Q: How does a small helical protein hold on to a surface where charged side chains, exposed aromatic rings and small polar groups all sit close together? That is the problem posed by this site on the bacterial TrpR-like protein YerC/YecD.

The target's sequence is MDWKRKENQRLIEALLIIKNADQAKRFLRDLMTEKEIDEFAKRLKTAEMLSNKISYSNIEKETGFSSTTVARVSKWLNDGTGGYKEIIKNMHHNNSTKIRK

The starting minibinder, of 94 residues, is MSIHEQLEAVDRKENRRVRRAAAEVGPEEIAREYQRFALQAAREVRDIVRRNRGRLSAAEREQVRDAIDGFDDYADFDPDIAAIVEDLRRLLRQ

Co-folded model of the target and the binder:
Amino acid sequence: MDWKRKENQRLIEALLIIKNADQAKRFLRDLMTEKEIDEFAKRLKTAEMLSNKISYSNIEKETGFSSTTVARVSKWLNDGTGGYKEIIKNMHHNNSTKIRK
Amino acid sequence: MSIHEQLEAVDRKENRRVRRAAAEVGPEEIAREYQRFALQAAREVRDIVRRNRGRLSAAEREQVRDAIDGFDDYADFDPDIAAIVEDLRRLLRQ
């Protein structure tokens, strides 16, 4: 990933503007298809379930993901950039009430 | 066996290996096992595409693009996977 590209930097700047759930919902809906939003929400749920030591079998049943998709989320959760770990930690400490509205 | 069926077989094999490893391998080995299975699958997909250059349907090219997207999740961790992903992208641009 080349974070120095102008387009990638502007996407990050747009995300940093979001201050509440209404802004997040509107931006995600305009930017992404419903299928894309569902996919990314399920990836986050998978990362949370893996952090709670839930089995692959139960994650697959709950999300509909294949074993290889769960494995890819697991790889990034454990060995990635720490992005999943930081988000999940802050969601547990601060509760998601900051965004739900 | 059709190209579509060959690609499906590679995907099914990788999923079986992951599911079995998830039940059997300890936490320390999990990431290495998944990466190894992905490398083996990526090699098989590349061999299929190379053997069938110029003969892939639009649907089969889309099937390969979906596989590339999955393998690309490992590219930052494995230079051999990264190289195969680049090869496949190049082959699909033709």
């Amino acid at each position: 990933m080349d974070w120095k590209r102008k387009e990638n930097q502007r996407l990050i700047e747009a995300l940093l503007i979001i201050k509440n759930a209404d802004q997040a919902k509107r931006f995600l809906r305009d930017l992404m298809t419903e299928k894309e939003i569902d996919e990314f929400a399920k990836r986050l749920k998978t990362a949370e379930m893996l952090s709670n030591k839930i089995s692959y079998s139960n994650i697959e049943k709950e999300t509909g993901f294949s074993s290889t998709t769960v494995a890819r989320v697991s790889k990034w959760l454990n060995d990635g950039t720490g992005g999943y770990k930081e988000i999940i930690k802050n969601m547990h400490h601060n509760n998601s009430t900051k965004i739900r509205k | 066996m059709s190209i579509h069926e060959q690609l499906e077989a590679v995907d099914r094999k990788e999923n079986r290996r992951v599911r079995r490893a998830a039940a059997e391998v300890g936490p320390e080995e999990i990431a290495r096992e998944y990466q190894r299975f992905a490398l083996q699958a990526a090699r098989e997909v590349r061999d299929i595409v190379r053997r069938n250059r110029g003969r892939l349907s639009a649907a089969e090219r889309e099937q390969v693009r979906d596989a590339i997207d999955g393998f690309d999740d490992y590219a930052d961790f494995d230079p051999d996977i990264a190289a195969i992903v680049e090869d496949l992208r190049r082959l699909l641009r033709q």

A: It has to cover the rings while finding partners for the polar groups that lose their water. Everything said here about structure and binding comes from a prediction model, not from laboratory measurement.

The binder's first helix lies against the target's Tyr56, Glu60, Ser67, Thr68 and Ala71. Its second reaches Tyr56, Ala71 and Lys75, and its third meets Arg72, Lys75, Trp76, Asp79 and Gly80. Each variant is compared with the baseline, the best design so far. Edits always refer to the binder.

Q: What happens with p.Arg19Gln and p.Ala22Asn, both in the first helix?

A: The model finds this variant much less likely to bind. In the baseline, Arg19 forms a salt bridge with the target's Glu60 and a hydrogen bond to Ser67, while Ala22 rests against the target's Tyr56. The variant has no reliable docked arrangement, so its contacts cannot be read. Glutamine lacks the charge for a salt bridge, and asparagine puts a polar amide where a methyl group met a ring. Either could be responsible.

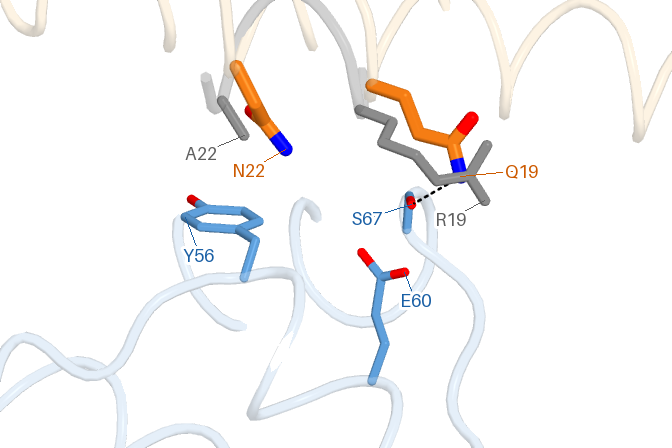
The edits p.Arg19Gln and p.Ala22Asn near the target's Tyr56, Glu60 and Ser67, with old side chains gray, new ones orange and target residues blue. The close-ups each come from a single predicted structure, whose polar contacts are dashed; only those that persist from model to model count as bonds in the text.

Q: And p.Asp73Glu, in the third helix?

A: By the model, it is more likely to bind, and it becomes the baseline. Asp73 lies against the target's Arg72, pairs with its charge and makes a backbone hydrogen bond with Trp76. Glu73 keeps the packing and the backbone bond, but its salt bridge goes to the target's Arg43. The binder's Gly70 also gains a backbone hydrogen bond with Arg72. The extra methylene seems to let the same negative charge reach a more distant partner.

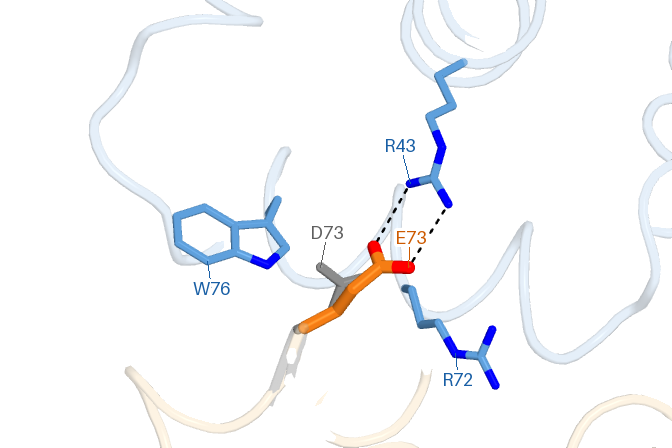
The edit p.Asp73Glu with the target's Arg43, Arg72 and Trp76.

Q: What does p.Ile30Thr do in the second helix?

A: It leaves the design less likely to bind in the prediction. Ile30 has no lasting contact with the target in this baseline, whereas Thr30 leans on the target's Tyr56, so the contacts alone do not explain the decline. Threonine is smaller, more polar and less at home in a helix, and it may support this part of the binder less well.

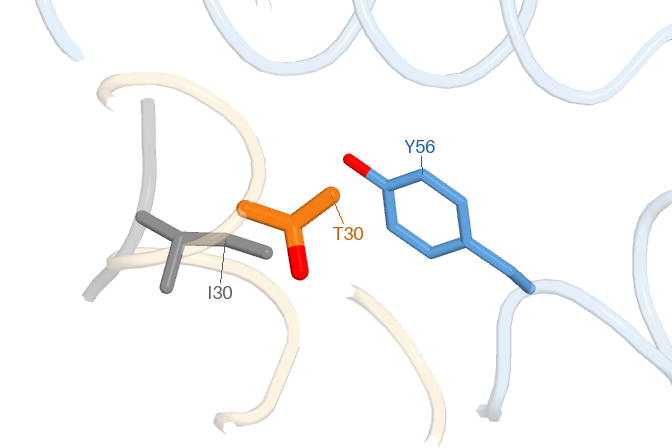
The edit p.Ile30Thr beside the target's Tyr56.

Q: How does p.Arg32Asn fare, on the same helix?

A: This variant is predicted to be more likely to bind, and the edit joins p.Asp73Glu in the baseline. Arg32 makes no persistent target contact, and Asn32 only grazes the target's Lys75. Elsewhere, the binder's Glu73 adds a salt bridge with Arg72, while Gly70 gives up its backbone bond to that residue. One plausible reading is that removing a positive charge eases the approach to a patch already rich in arginine and lysine.

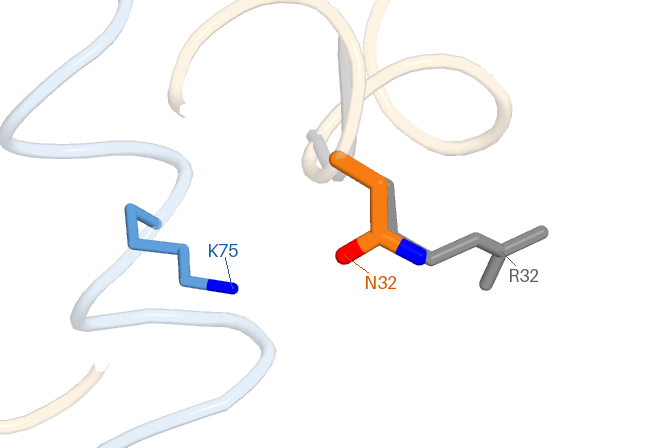
The edit p.Arg32Asn near the target's Lys75.

Q: What about p.Asp11Ser, in the first helix?

A: Binding becomes less likely, according to the model. Asp11 just brushes the target's Thr68, and Ser11 has no regular contact at all. The binder's Glu73 loses its salt bridge with Arg72, and the Gly70 backbone bond returns. So faint a touch on Thr68 hardly accounts for the result, though losing a negative charge may matter against this basic site.

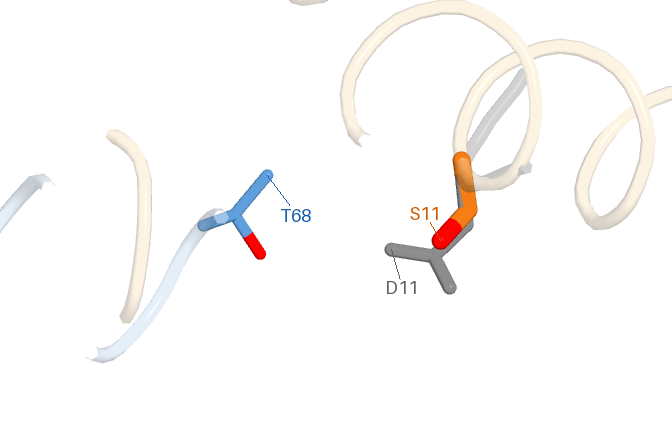
The edit p.Asp11Ser near the target's Thr68.

Q: Suppose p.Ile30Thr is combined with p.Asp76Glu, in the third helix?

A: The pair is modelled as less likely to bind. Thr30 again meets the target's Tyr56, and Glu76 lies against the target's Trp76 as Asp76 does. Around them the contacts shift. The binder's Pro27 gains backbone hydrogen bonds with Tyr56 and Ser74, and its Glu28 trades a salt bridge with Lys53 for contact with Asn78. Its Val18 slips off Ala71, and its Tyr34 stops packing against Tyr56. Since p.Ile30Thr is unfavorable alone, this result says little about the glutamate.

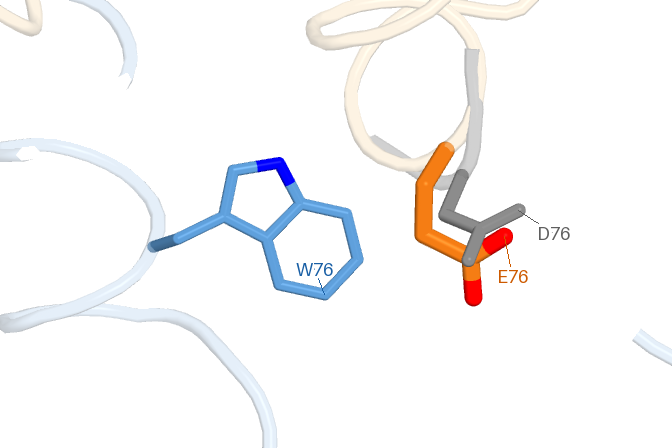
The edit p.Asp76Glu beside the target's Trp76.

Q: What comes of p.Asn15Leu together with p.Pro27Lys?

A: The predicted likelihood of binding falls sharply. Asn15, in the first helix, normally hydrogen-bonds to the backbone of the target's Ser67 and Thr68 and nestles against Thr68. Pro27, in the second, touches the target's Tyr56. With both replaced, the model cannot place the binder with confidence. Leucine's side chain cannot make those hydrogen bonds, and lysine swaps a rigid ring for a flexible positive charge, but their effects cannot be separated.

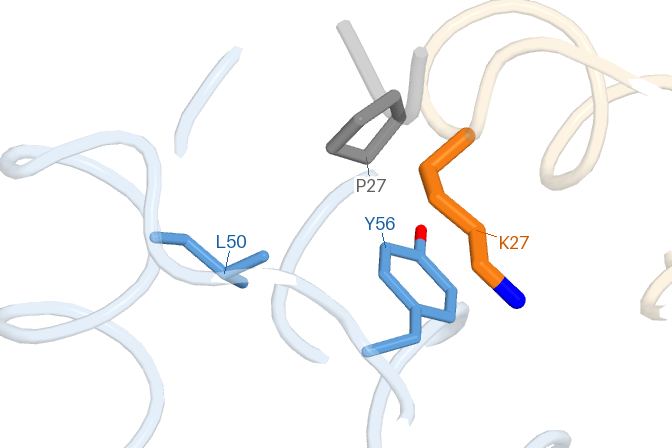
The edit p.Pro27Lys with the target's Leu50 and Tyr56.

Q: And p.Val18Arg?

A: By the model, this variant is far less likely to bind. Val18 sits in the first helix, fitted among the target's Tyr56, Ser67 and Ala71, and with arginine there no dependable complex emerges. This edit comes alone, so the effect belongs to this position. The space probably suits a compact nonpolar group and has neither room nor a partner for a long charged one.

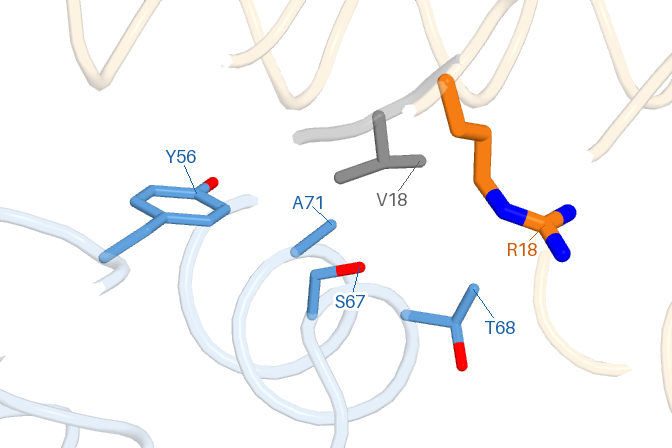
The edit p.Val18Arg among the target's Tyr56, Ser67, Thr68 and Ala71.

Q: How do p.Glu14Phe and p.Tyr74Phe behave together?

A: They make binding much less likely in the model. In the baseline, Glu14 in the first helix rests on the target's Thr68, and Tyr74 in the third lies along the target's Arg72 and Lys75. The variant's placement is too uncertain to describe. One edit replaces an acid with a bulky ring and the other removes a hydroxyl, and either loss of polarity could be costly.

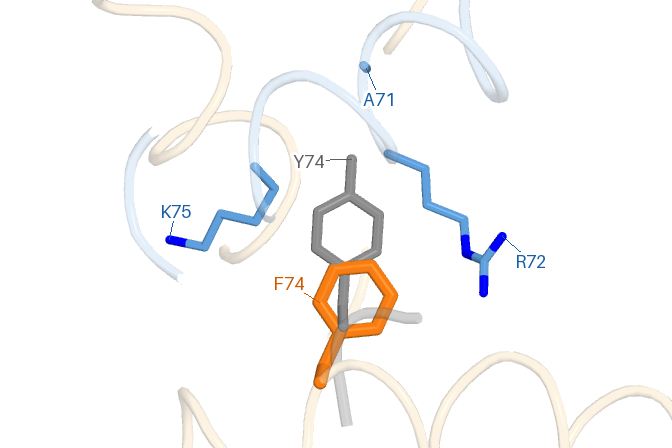
The edit p.Tyr74Phe with the target's Ala71, Arg72 and Lys75.

Q: What does p.Phe37Trp change, in the second helix?

A: The design is about as likely to bind as before, by the model, and the baseline stays. Neither ring makes sustained contact with the target. The binder's Asn15 gains a hydrogen bond to Thr68, while its Val18 loses touch with Ala71 and its Glu28 loses the salt bridge to Lys53. The position appears to tolerate a larger aromatic group without benefiting from it.

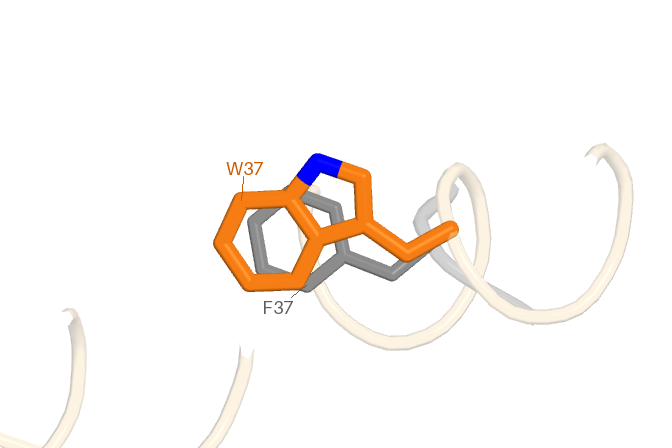
The edit p.Phe37Trp, with no target residue close enough to be drawn.

Q: What if p.Tyr74Phe is paired with p.Gln35Asp, in the second helix?

A: That combination is far less likely to bind, the model predicts. Gln35's hydrogen bond to the target's Lys75 becomes a salt bridge from Asp35, and Phe74 still lies along Arg72 and Lys75. The binder's Ile30 gains contact with Tyr56 and its Tyr34 with Thr68. However, the first helix loses packing, with Glu14 and Asn15 against Thr68 and Val18 against Ala71. That loosening may outweigh the new ion pair. Both variants carrying p.Tyr74Phe fare badly, which casts suspicion on it without isolating it.

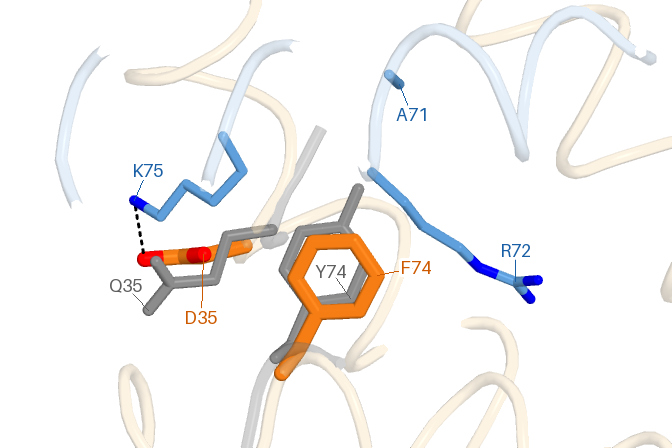
The edits p.Tyr74Phe and p.Gln35Asp with the target's Ala71, Arg72 and Lys75.

Q: What is the effect of p.Ala22Val on its own?

A: The model rates it less likely to bind. Val22 meets the target's Tyr56 just as Ala22 does, so the contacts offer no clear reason. A branched side chain may crowd the ring or strain the first helix. A preference for something very small would also fit the earlier variant with asparagine here.

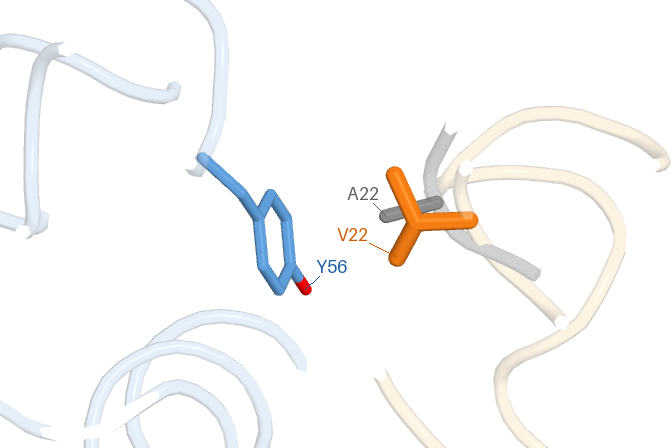
The edit p.Ala22Val beside the target's Tyr56.

Q: And p.Asp76Gln?

A: Its modelled chance of binding is much lower. Gln76 still lies against the target's Trp76, but the binder's Glu73 loses its salt bridge with Arg72 and its Val18 leaves Ala71, while Gly70 regains the backbone bond to Arg72. Because the ring contact survives, the missing negative charge is a reasonable suspect, even though Asp76 has no salt bridge with the target.

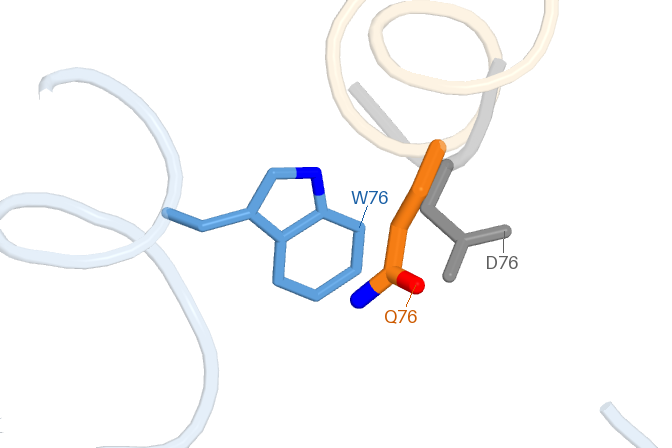
The edit p.Asp76Gln beside the target's Trp76.

Q: Next along the third helix, what does p.Phe77Tyr do?

A: It makes the design far less likely to bind, by the model. Phe77 spans the target's Lys75, Trp76, Asp79 and Gly80, whereas Tyr77 keeps only the first two. The binder's Asp76 also comes off the target's Trp76, and the Glu73 salt bridge with Arg72 again gives way to the Gly70 backbone bond. The added hydroxyl probably does not fit, displacing the ring and its neighbors.

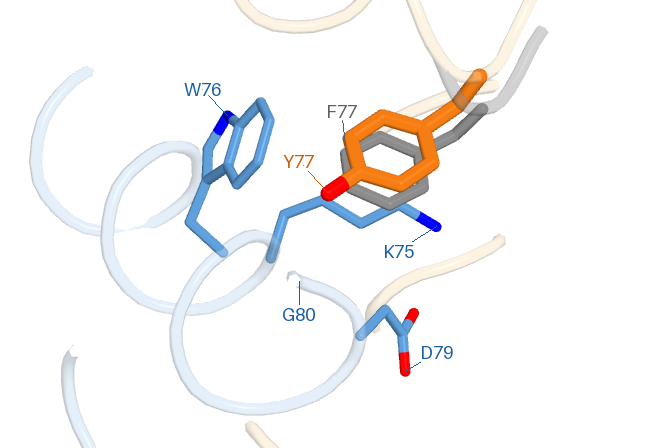
The edit p.Phe77Tyr with the target's Lys75, Trp76, Asp79 and Gly80.

Q: How does p.Tyr34Ala fare alongside p.Asp76Glu?

A: This variant is more likely to bind in the prediction, and both edits enter the baseline. Tyr34, in the second helix, hydrogen-bonds to the target's Tyr56 and presses against it and Ala71. Ala34 merely skims Ala71, and Glu76 keeps the contact with the target's Trp76. The binder's Ile30 now reaches Tyr56 and its Ala31 reaches Lys75, although Val18 loses Ala71 and Glu28 loses its salt bridge with Lys53. Removing the large ring may let the second helix settle closer, while glutamate preserves the charge at 76. Neither edit appears alone, so the gain belongs to the pair.

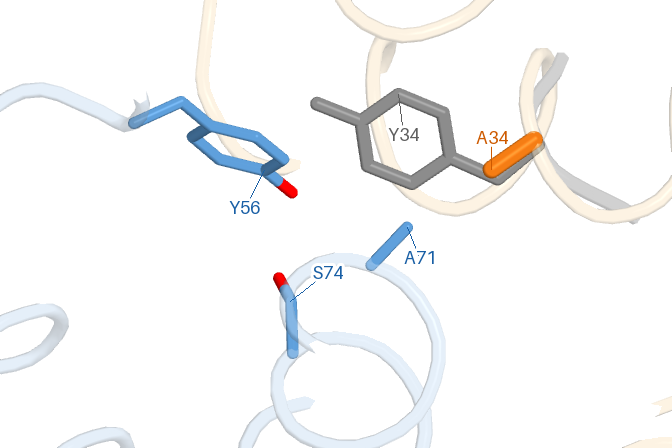
The edit p.Tyr34Ala with the target's Tyr56, Ala71 and Ser74.

Q: What about p.Gln35Phe?

A: Binding is less likely with it, the model says. Gln35 hydrogen-bonds to the target's Lys75, but Phe35 finds no stable contact, and the binder's Ala31 loses its hold on that lysine too. The ring cannot replace the amide's hydrogen bond, and its bulk may push the helix away.

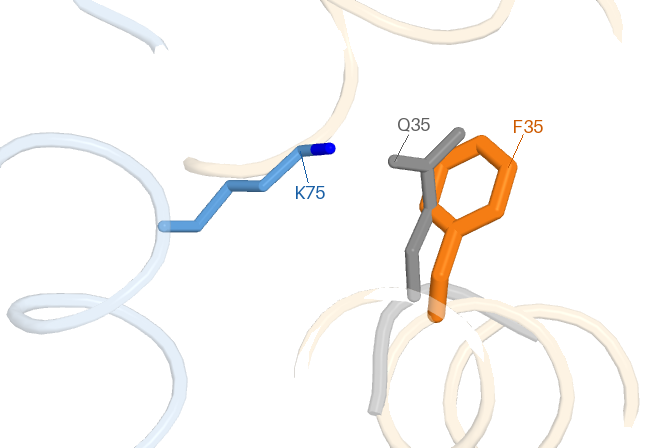
The edit p.Gln35Phe near the target's Lys75.

Q: Which design comes out best overall?

A: The one carrying p.Arg32Asn, p.Tyr34Ala, p.Asp73Glu and p.Asp76Glu. By the model, it is far more likely to bind than the starting design, and its interface is predicted with confidence.

Its sequence is MSIHEQLEAVDRKENRRVRRAAAEVGPEEIANEAQRFALQAAREVRDIVRRNRGRLSAAEREQVRDAIDGFDEYAEFDPDIAAIVEDLRRLLRQ

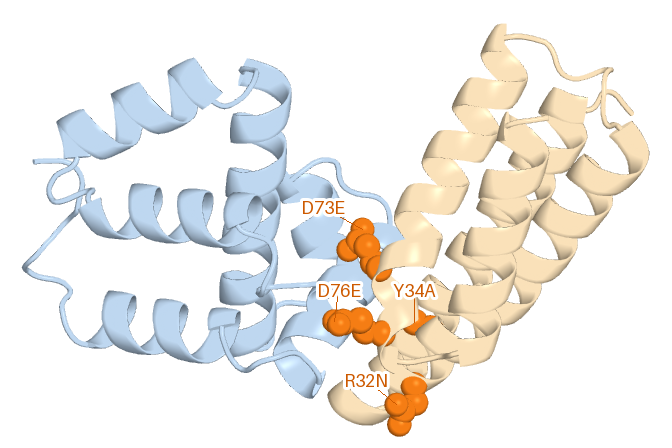
The whole final complex, with the target pale blue, the binder pale orange and the side chains that differ from the start as orange spheres.

Q: So what does this target want from a binder?

A: Around the target's Tyr56, the predictions favor compact nonpolar groups: Val18, Ala22 and Ile30. They disfavor arginine at 18, valine at 22 and threonine at 30. Asn15 supplies hydrogen bonds to the target's backbone at Ser67 and Thr68, and Arg19 pairs with Glu60, though neither is edited alone.

On the basic side, they favor a glutamate at 73 that reaches the target's Arg43 and Arg72, a neutral residue over arginine at 32, and keeping the acids at 11 and 76. Alanine at 34 is favored together with glutamate at 76. The target's Lys75 is met by Ala31, the amide of Gln35 and the ring of Tyr74, and Phe77 covers the stretch from Lys75 to Gly80. The predictions advise against a ring at 35, a hydroxyl on the ring at 77 and, less certainly, removing the hydroxyl at 74.